User: The target is a DUF3052 domain-containing protein from Actinomycetota: MSVISKLQIKPGQSVVVLGKPDDVQLEIEAAGDAAAADAVLAFVTTSGDLLGTDAQAALAAARRDALAWVAYPKGGKLGTDLNRDTLAAALSERGVRPVRQVAIDDTWSALRFRPGD
The starting antibody Fv is: VH: EVQLVQSGAEVKKPGASVKVSCKASGYTFTSILMHWVRQAPGQGLEWIGYIAVVLGIPTYARKFQGRVTMTADTSTSTVYMELSSLRSEDTAVYYCARGYKADKFYLAYWGQGTLVTVSS VL: DVQVTQSPSSLSASVGDRVTITCRSSQSLLEDDGTNYLSWYLHKPGKAPQLLIYEASNRASGVPDRFSGSGSGTDFTLTISSLQPEDFATYYCQQSIGAFYTFGQGTKVEIK

Predicted starting complex, target first:
């Protein structure tokens, strides 16, 4: 199953990818404006990165109920202090809620957020 | 070796609060969740929530939202769970528990349990 | 929240019997990487719970090989191939696919 399909991105939807490492391969035709995109996929490595503009763009997408994904390293790779549950806890304080996780590759997973309760 | 040592038994009146501690040792990972689970007499295990220890950010089961507070003190490797507005139904053994590794979402290590008795 | 329901609520069996306990989830616990976020625990009075099976089918360290887990998606089974006297306990399944963990109601196994 392709990563695009796992991310629930349909043909014709606009996608913005933020902070993607060069060694991550995505077959995604990215478009430029995160505020208007149907899908936002933001890569974060540590909890500090959650204060950055890439994470904020994903949070804004989640709040408007677009396809909002935050990718993080699996298994403590890349020196991360994040995992599925710590990322979920950190972002839940910012008005969004986690709904699903998918694997991107051996290093990265992504967690989908929707508007909070 | 991971060890979780909890504070001693407590007896409380209805309406009071209780604060249970859980001190971890042998702990080497920064991405750690500490969970709290209870079992009331004659009842099953009930998940209360967890705290992302380094971040200090908790997640609570819906049943306990508004009555439970979890905190962490990383300098002493201790987490706390405080339950307020106690009722007789809160009489239970309370356990802290954690997973084996950062991306393992099951409870491999358990504290010895703390009996909290709420009596009128 | 994802709910898990065990069957039966209790059972009586003799030493040497094969025992099966089922756990059914209100939604799939299978992630796209093939991991099922279901675990099994043993709990005896006066003792802390003990992890038996993680990720549906993996035995935890130190758990005897008479314990096995199977299933995927919404339906899971814990099997004790030859019941021993020390296996008198209550058994719980637990889902952890999302941020909110839930336990099954438990299955009490009584030795005849």
């Amino acid at each position: 199953m392709s990563v695009i399909s796992k991310l629930q991105i349909k043909p014709g939807q606009s996608v913005v990818v933020l902070g993607k490492p060069d060694d991550v391969q995505l077959e995604i035709e990215a478009a430029g404006d995160a505020a208007a995109a149907d899908a936002v996929l933001a890569f974060v490595t540590t909890s500090g990165d959650l204060l950055g503009t890439d994470a904020q763009a994903a949070l804004a997408a989640a709040r408007r109920d677009a396809l909002a994904w935050v990718a993080y390293p699996k298994g403590g790779k890349l020196g991360t202090d994040l995992n599925r549950d710590t990322l979920a806890a950190a972002l839940s304080e910012r008005g969004v809620r986690p709904v699903r996780q998918v694997a991107i590759d051996d290093t990265w997973s992504a967690l989908r957020f929707r508007p909070g309760d | 070796e991971v060890q979780l040592v909890q504070s001693g038994a407590e007896v409380k009146k209805p309406g009071a609060s209780v604060k249970v501690s859980c001190k971890a040792s042998g702990y080497t990972f920064t991405s750690i969740l500490m969970h709290w689970v209870r079992q009331a007499p004659g009842q099953g295990l009930e998940w209360i929530g967890y705290i992302a220890v380094v971040l200090g950010i908790p997640t609570y089961a819906r049943k306990f939202q508004g009555r439970v507070t979890m905190t962490a003190d990383t300098s002493t490797s201790t987490v706390y769970m405080e339950l307020s507005s106690l009722r007789s139904e809160d009489t239970a053994v309370y356990y802290c528990a954690r997973g084996y590794k950062a991306d393992k979402f099951y409870l491999a290590y358990w504290g010895q349990g703390t009996l909290v008795t709420v009596s009128s | 929240d994802v709910q898990v329901t065990q069957s039966p609520s209790s059972l009586s069996a003799s030493v040497g019997d094969r025992v099966t306990i089922t756990c059914r989830s209100s939604q799939s616990l299978l992630e796209d990487d093939g991991t099922n976020y279901l675990s099994w625990y043993l709990h005896k009075p006066g003792k802390a719970p003990q992890l038996l099976i993680y990720e549906a089918s993996n035995r935890a360290s130190g758990v005897p090989d008479r314990f096995s887990g199977s299933g995927s998606g919404t339906d899971f089974t814990l099997t004790i191939s030859s019941l021993q006297p020390e296996d008198f306990a209550t058994y719980y399944c637990q889902q952890s696919i999302g941020a909110f963990y839930t336990f099954g109601q438990g299955t009490k196994v009584e030795i005849k």
Where do they meet?

Expert: The antibody's loops gather around target Asn83 and the helical residues after it, Arg84, Asp85 and Thr86. All structures and mutation effects here are computed, not measured. H: and L: mark the heavy and light chains, each numbered sequentially, and unprefixed residues in contacts belong to the target.

User: How would a candidate carrying L:Glu31 to Gln fare?

Expert: Likely on par with the start, which remains the parent sequence. This CDR-L1 glutamate only grazes Gln101 and Val102, and glutamine grazes just Gln101. Neighbouring L:Asp32 loses its packing and salt bridge with Lys6, apparently at little cost.

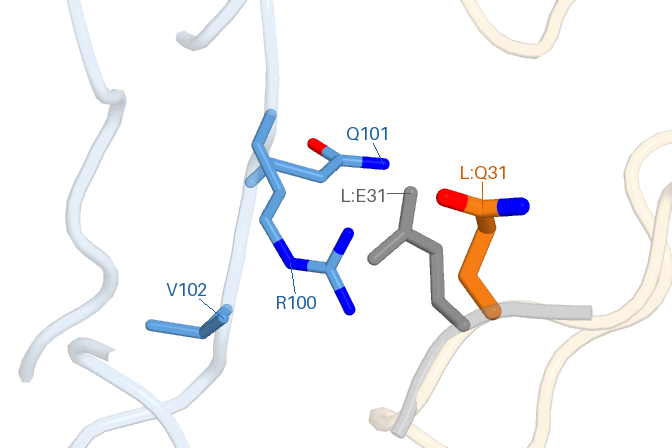
L:Glu31 to Gln, with the old side chain gray, the new one orange, and target Arg100, Gln101 and Val102 blue. Throughout, dashed lines are the polar contacts of just the one model drawn; the text follows the consensus of the predictions, so the two can differ.

User: Does H:Asp103 to Thr bind less or more avidly?

Expert: Far less avidly, by prediction. The CDR-H3 aspartate rests against Gly75 in a target loop, whereas threonine yields no reliable pose. Losing the charge or adding a branch may be responsible.

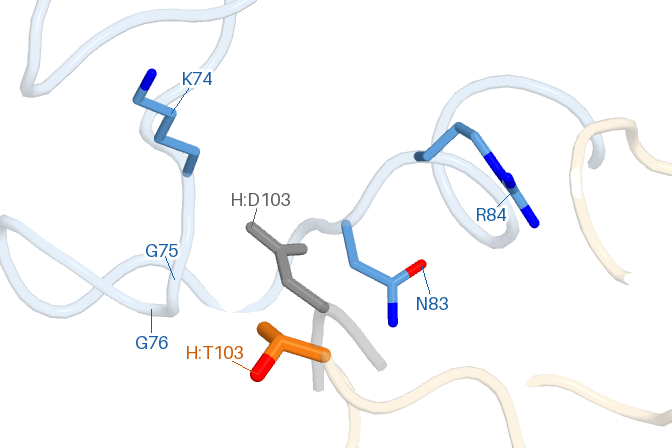
H:Asp103 to Thr, with target Gly75, Asn83 and Arg84.

User: What is the expected outcome of H:Phe105 to Tyr?

Expert: Likely improved binding, and this becomes the parent sequence. Both rings lie against Asn83, Arg84 and Asp85 from CDR-H3. Tyrosine adds a hydrogen bond to the Arg84 backbone, which plausibly explains the gain.

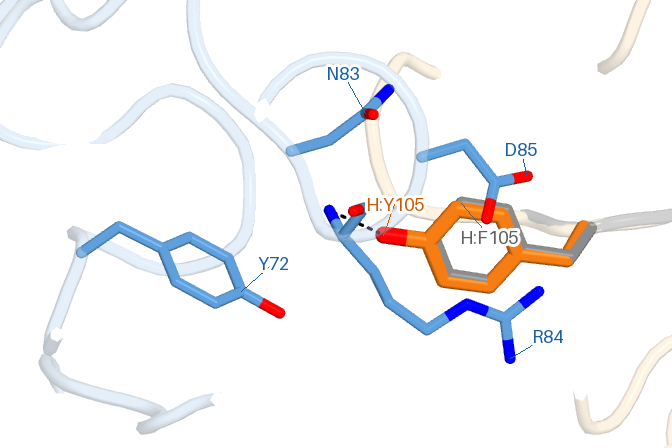
H:Phe105 to Tyr, with target Tyr72, Asn83, Arg84 and Asp85.

User: Is H:Tyr105 to Thr favourable?

Expert: No, it is predicted to be strongly unfavourable. No dependable pose emerges, and threonine is probably too short to replace the ring's packing or reach the Arg84 backbone.

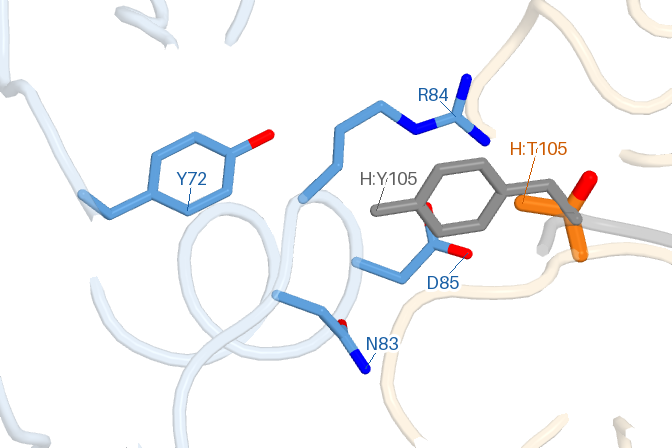
H:Tyr105 to Thr, with target Tyr72, Asn83, Arg84 and Asp85.

User: Were the binder to carry H:Asp103 to Glu, how would it fare?

Expert: Likely worse than the parent sequence. Glutamate keeps both the charge and the contact with Gly75, so the contacts do not explain the drop. Its extra methylene may place the carboxylate less well.

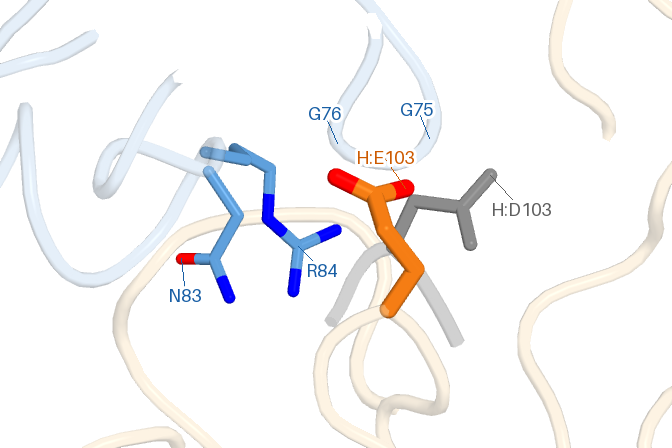
H:Asp103 to Glu, with target Gly75, Gly76, Asn83 and Arg84.

User: Would H:Asp103 to Asn bind less or more avidly?

Expert: Far less avidly, the prediction says. Asparagine is nearly the shape of the aspartate beside Gly75 but neutral, and the complex has no settled pose. Since glutamate costs less than either neutral replacement, the negative charge seems to matter most.

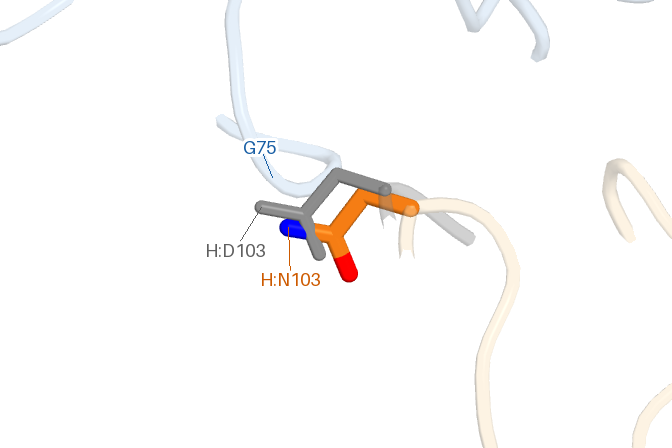
H:Asp103 to Asn, with target Gly75.

User: Give the expected outcome of H:Tyr105 to Gln.

Expert: Likely severely impaired binding. Glutamine can form hydrogen bonds, yet this candidate cannot be placed with confidence. Polarity alone seems no substitute for a broad ring across Asn83, Arg84 and Asp85.

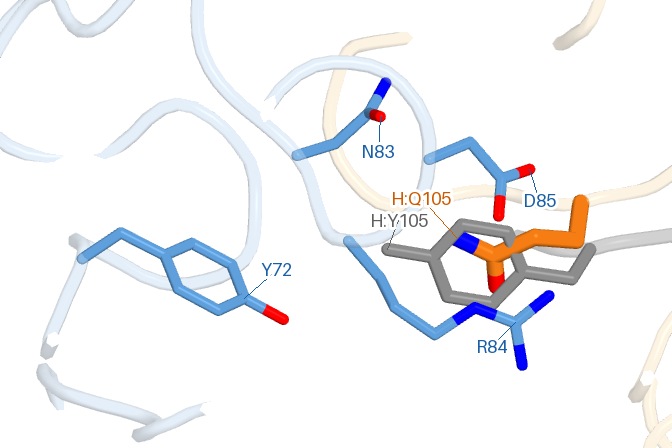
H:Tyr105 to Gln, with target Tyr72, Asn83, Arg84 and Asp85.

User: Is L:Tyr101 to Glu a favourable mutation?

Expert: No, it is computed to be very unfavourable. This CDR-L3 tyrosine hydrogen-bonds to Asp85, and with glutamate the pose becomes uncertain. Replacing a donor with a negative charge probably repels that aspartate.

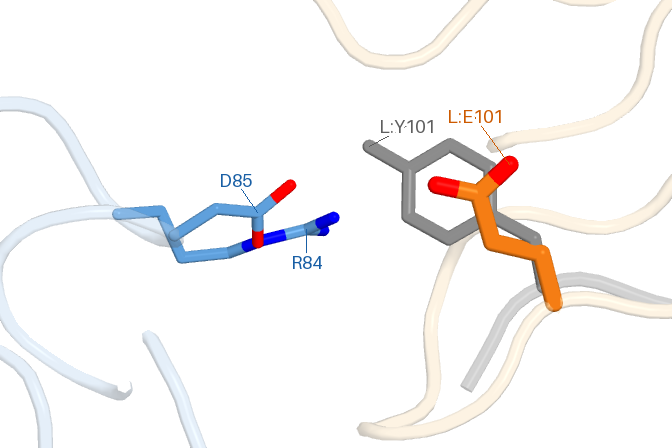
L:Tyr101 to Glu, laid onto the parent sequence's pose, with target Arg84 and Asp85.

User: How would H:Tyr105 to Asp fare?

Expert: Likely worse than the parent sequence. The antibody adopts a different pose, in which the aspartate forms a salt bridge with Lys10. That pairing apparently does not repay the loss of the ring's contacts around Arg84.

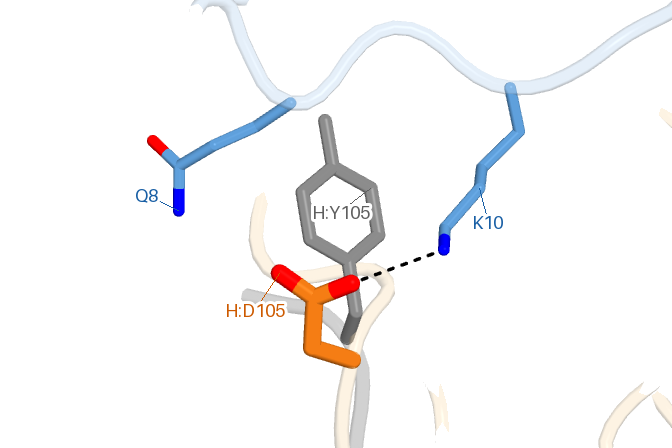
H:Tyr105 to Asp, with the old binder laid onto the new pose beside target Gln8 and Lys10.

User: Does L:Ala99 to Gln bind less or more avidly?

Expert: Far more avidly, by prediction, making it the new parent sequence. The CDR-L3 alanine has no consistent contact, while glutamine reaches Ala88 in the helix and Pro98 in a strand. This added packing seems to outweigh the loss of L:Glu31's packing against Gln101.

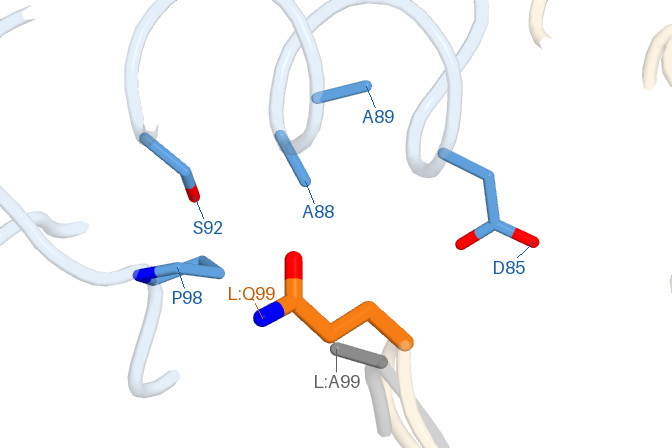
L:Ala99 to Gln, with target Ala88, Ser92 and Pro98.

User: What outcome is expected for L:Tyr101 to Phe?

Expert: Likely greatly impaired binding. Phenylalanine keeps the ring but lacks the hydroxyl that bonds to Asp85, and no trustworthy pose results. That hydrogen bond therefore looks central.

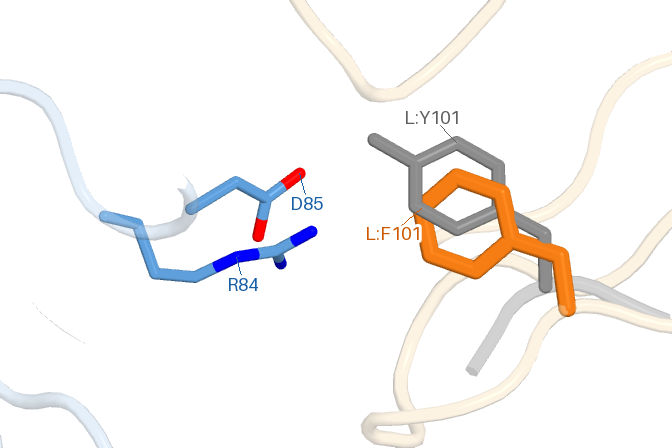
L:Tyr101 to Phe, laid onto the parent sequence's pose, with target Arg84 and Asp85.

User: Is H:Leu33 to Pro favourable?

Expert: Yes, it is predicted to be highly favourable, and it joins the parent sequence. The CDR-H1 leucine presses on Asp85 and Thr86, whereas proline only brushes them and Asn83. The gains appear elsewhere: H:Val54 meets Asp81, H:Leu55 meets Ala90, and L:Glu31 regains Gln101. A compact, rigid residue may let the neighbouring loops settle closer.

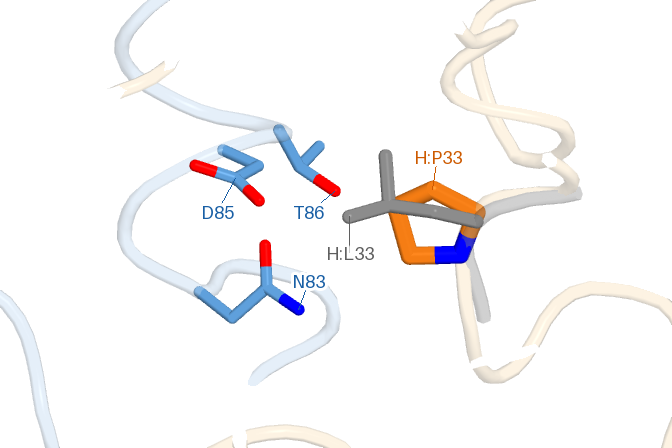
H:Leu33 to Pro, with target Asn83, Asp85 and Thr86.

User: Were the binder to carry L:Tyr37 to Phe, how would it compare?

Expert: Likely on par, so the parent sequence stays. This CDR-L1 tyrosine only skims Arg84 and Gln101, and phenylalanine still skims Arg84. The hydroxyl here appears dispensable.

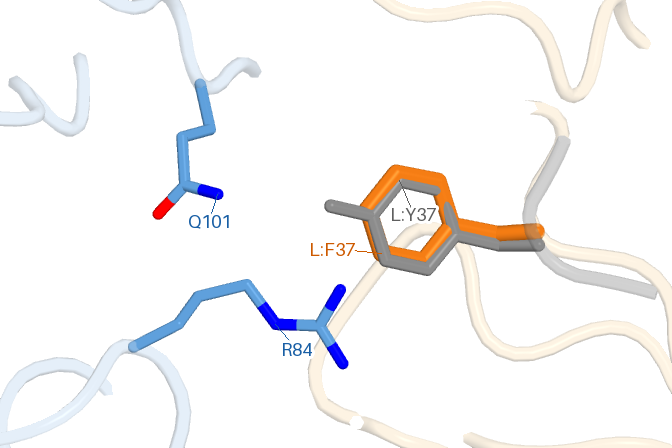
L:Tyr37 to Phe, with target Arg84 and Gln101.

User: Would L:Ser96 to Tyr bind less or more avidly?

Expert: About equally avidly, as modelled, and it is not carried forward. Either residue bonds to Arg84 through the CDR-L3 backbone, which may explain the tolerance. L:Tyr101 gains a hydrogen bond to Arg84, while L:Glu31 loses its packing against Gln101.

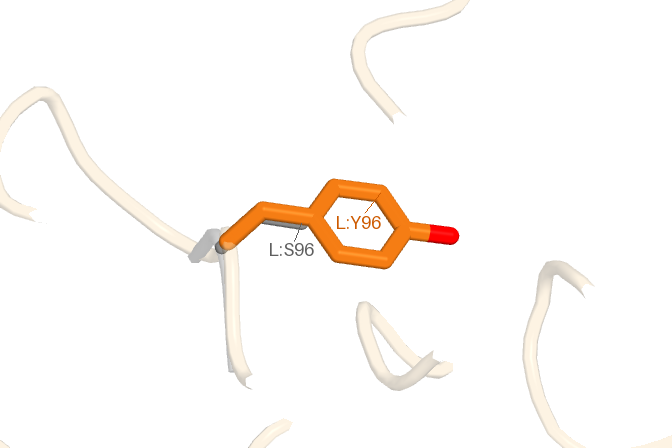
L:Ser96 to Tyr, with no target residue close enough to be drawn.

User: Give the expected outcome of L:Gly98 to Pro.

Expert: Likely comparable, leaving the parent sequence unchanged. Glycine's backbone hydrogen bond to Arg84 gives way to packing against target Arg84 and Pro98. L:Glu31 gains a bond to the Gln101 backbone and L:Tyr37 leans on that residue, but L:Asp32 loses its Lys6 contacts and its bond to the Ala103 backbone. These shifts seem to cancel.

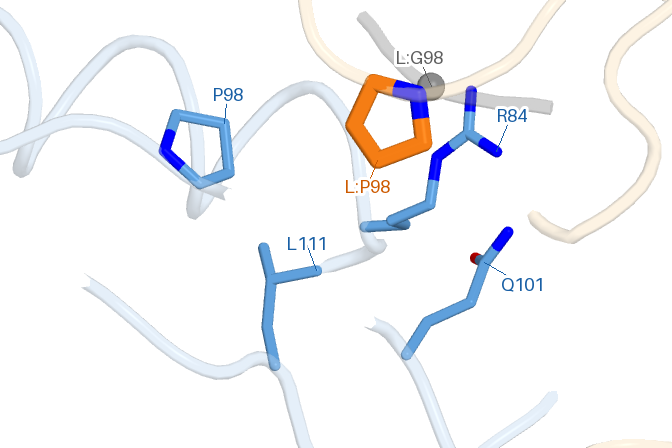
L:Gly98 to Pro, with target Arg84, Pro98, Gln101 and Leu111.

User: Which candidate ranks best overall?

Expert: The one combining H:Phe105 to Tyr, L:Ala99 to Gln and H:Leu33 to Pro. It is predicted to bind far better than the start, with a confidently modelled interface.
Its sequence is: VH: EVQLVQSGAEVKKPGASVKVSCKASGYTFTSIPMHWVRQAPGQGLEWIGYIAVVLGIPTYARKFQGRVTMTADTSTSTVYMELSSLRSEDTAVYYCARGYKADKYYLAYWGQGTLVTVSS VL: DVQVTQSPSSLSASVGDRVTITCRSSQSLLEDDGTNYLSWYLHKPGKAPQLLIYEASNRASGVPDRFSGSGSGTDFTLTISSLQPEDFATYYCQQSIGQFYTFGQGTKVEIK

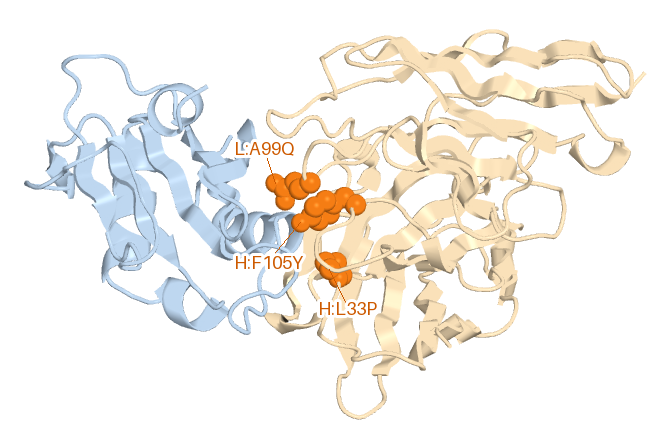
The whole final complex, target pale blue and binder pale orange, with side chains that differ from the start as orange spheres.

User: What does this target want from a binder?

Expert: The predictions favour a close grip on target Asn83, Arg84 and Asp85. Tyrosine suits H:105, where it both packs and bonds, and L:101, where its hydroxyl meets Asp85. H:103 prefers a short acidic side chain beside Gly75. The backbone of L:96 to L:98 holds Arg84, and that of H:Ala102 holds Asn83.

Around this core, they favour glutamine at L:99, which reaches Ala88 and Pro98 and, in the final complex, hydrogen-bonds to Ser92. They also favour proline at H:33, accompanied by hydrophobic CDR-H2 contacts with Asp81 and the helix. L:31, L:37, L:96 and L:98 each tolerate the one replacement tried. The predictions argue against removing the ring at H:105, neutralising or lengthening H:Asp103, and giving up the hydroxyl of L:Tyr101.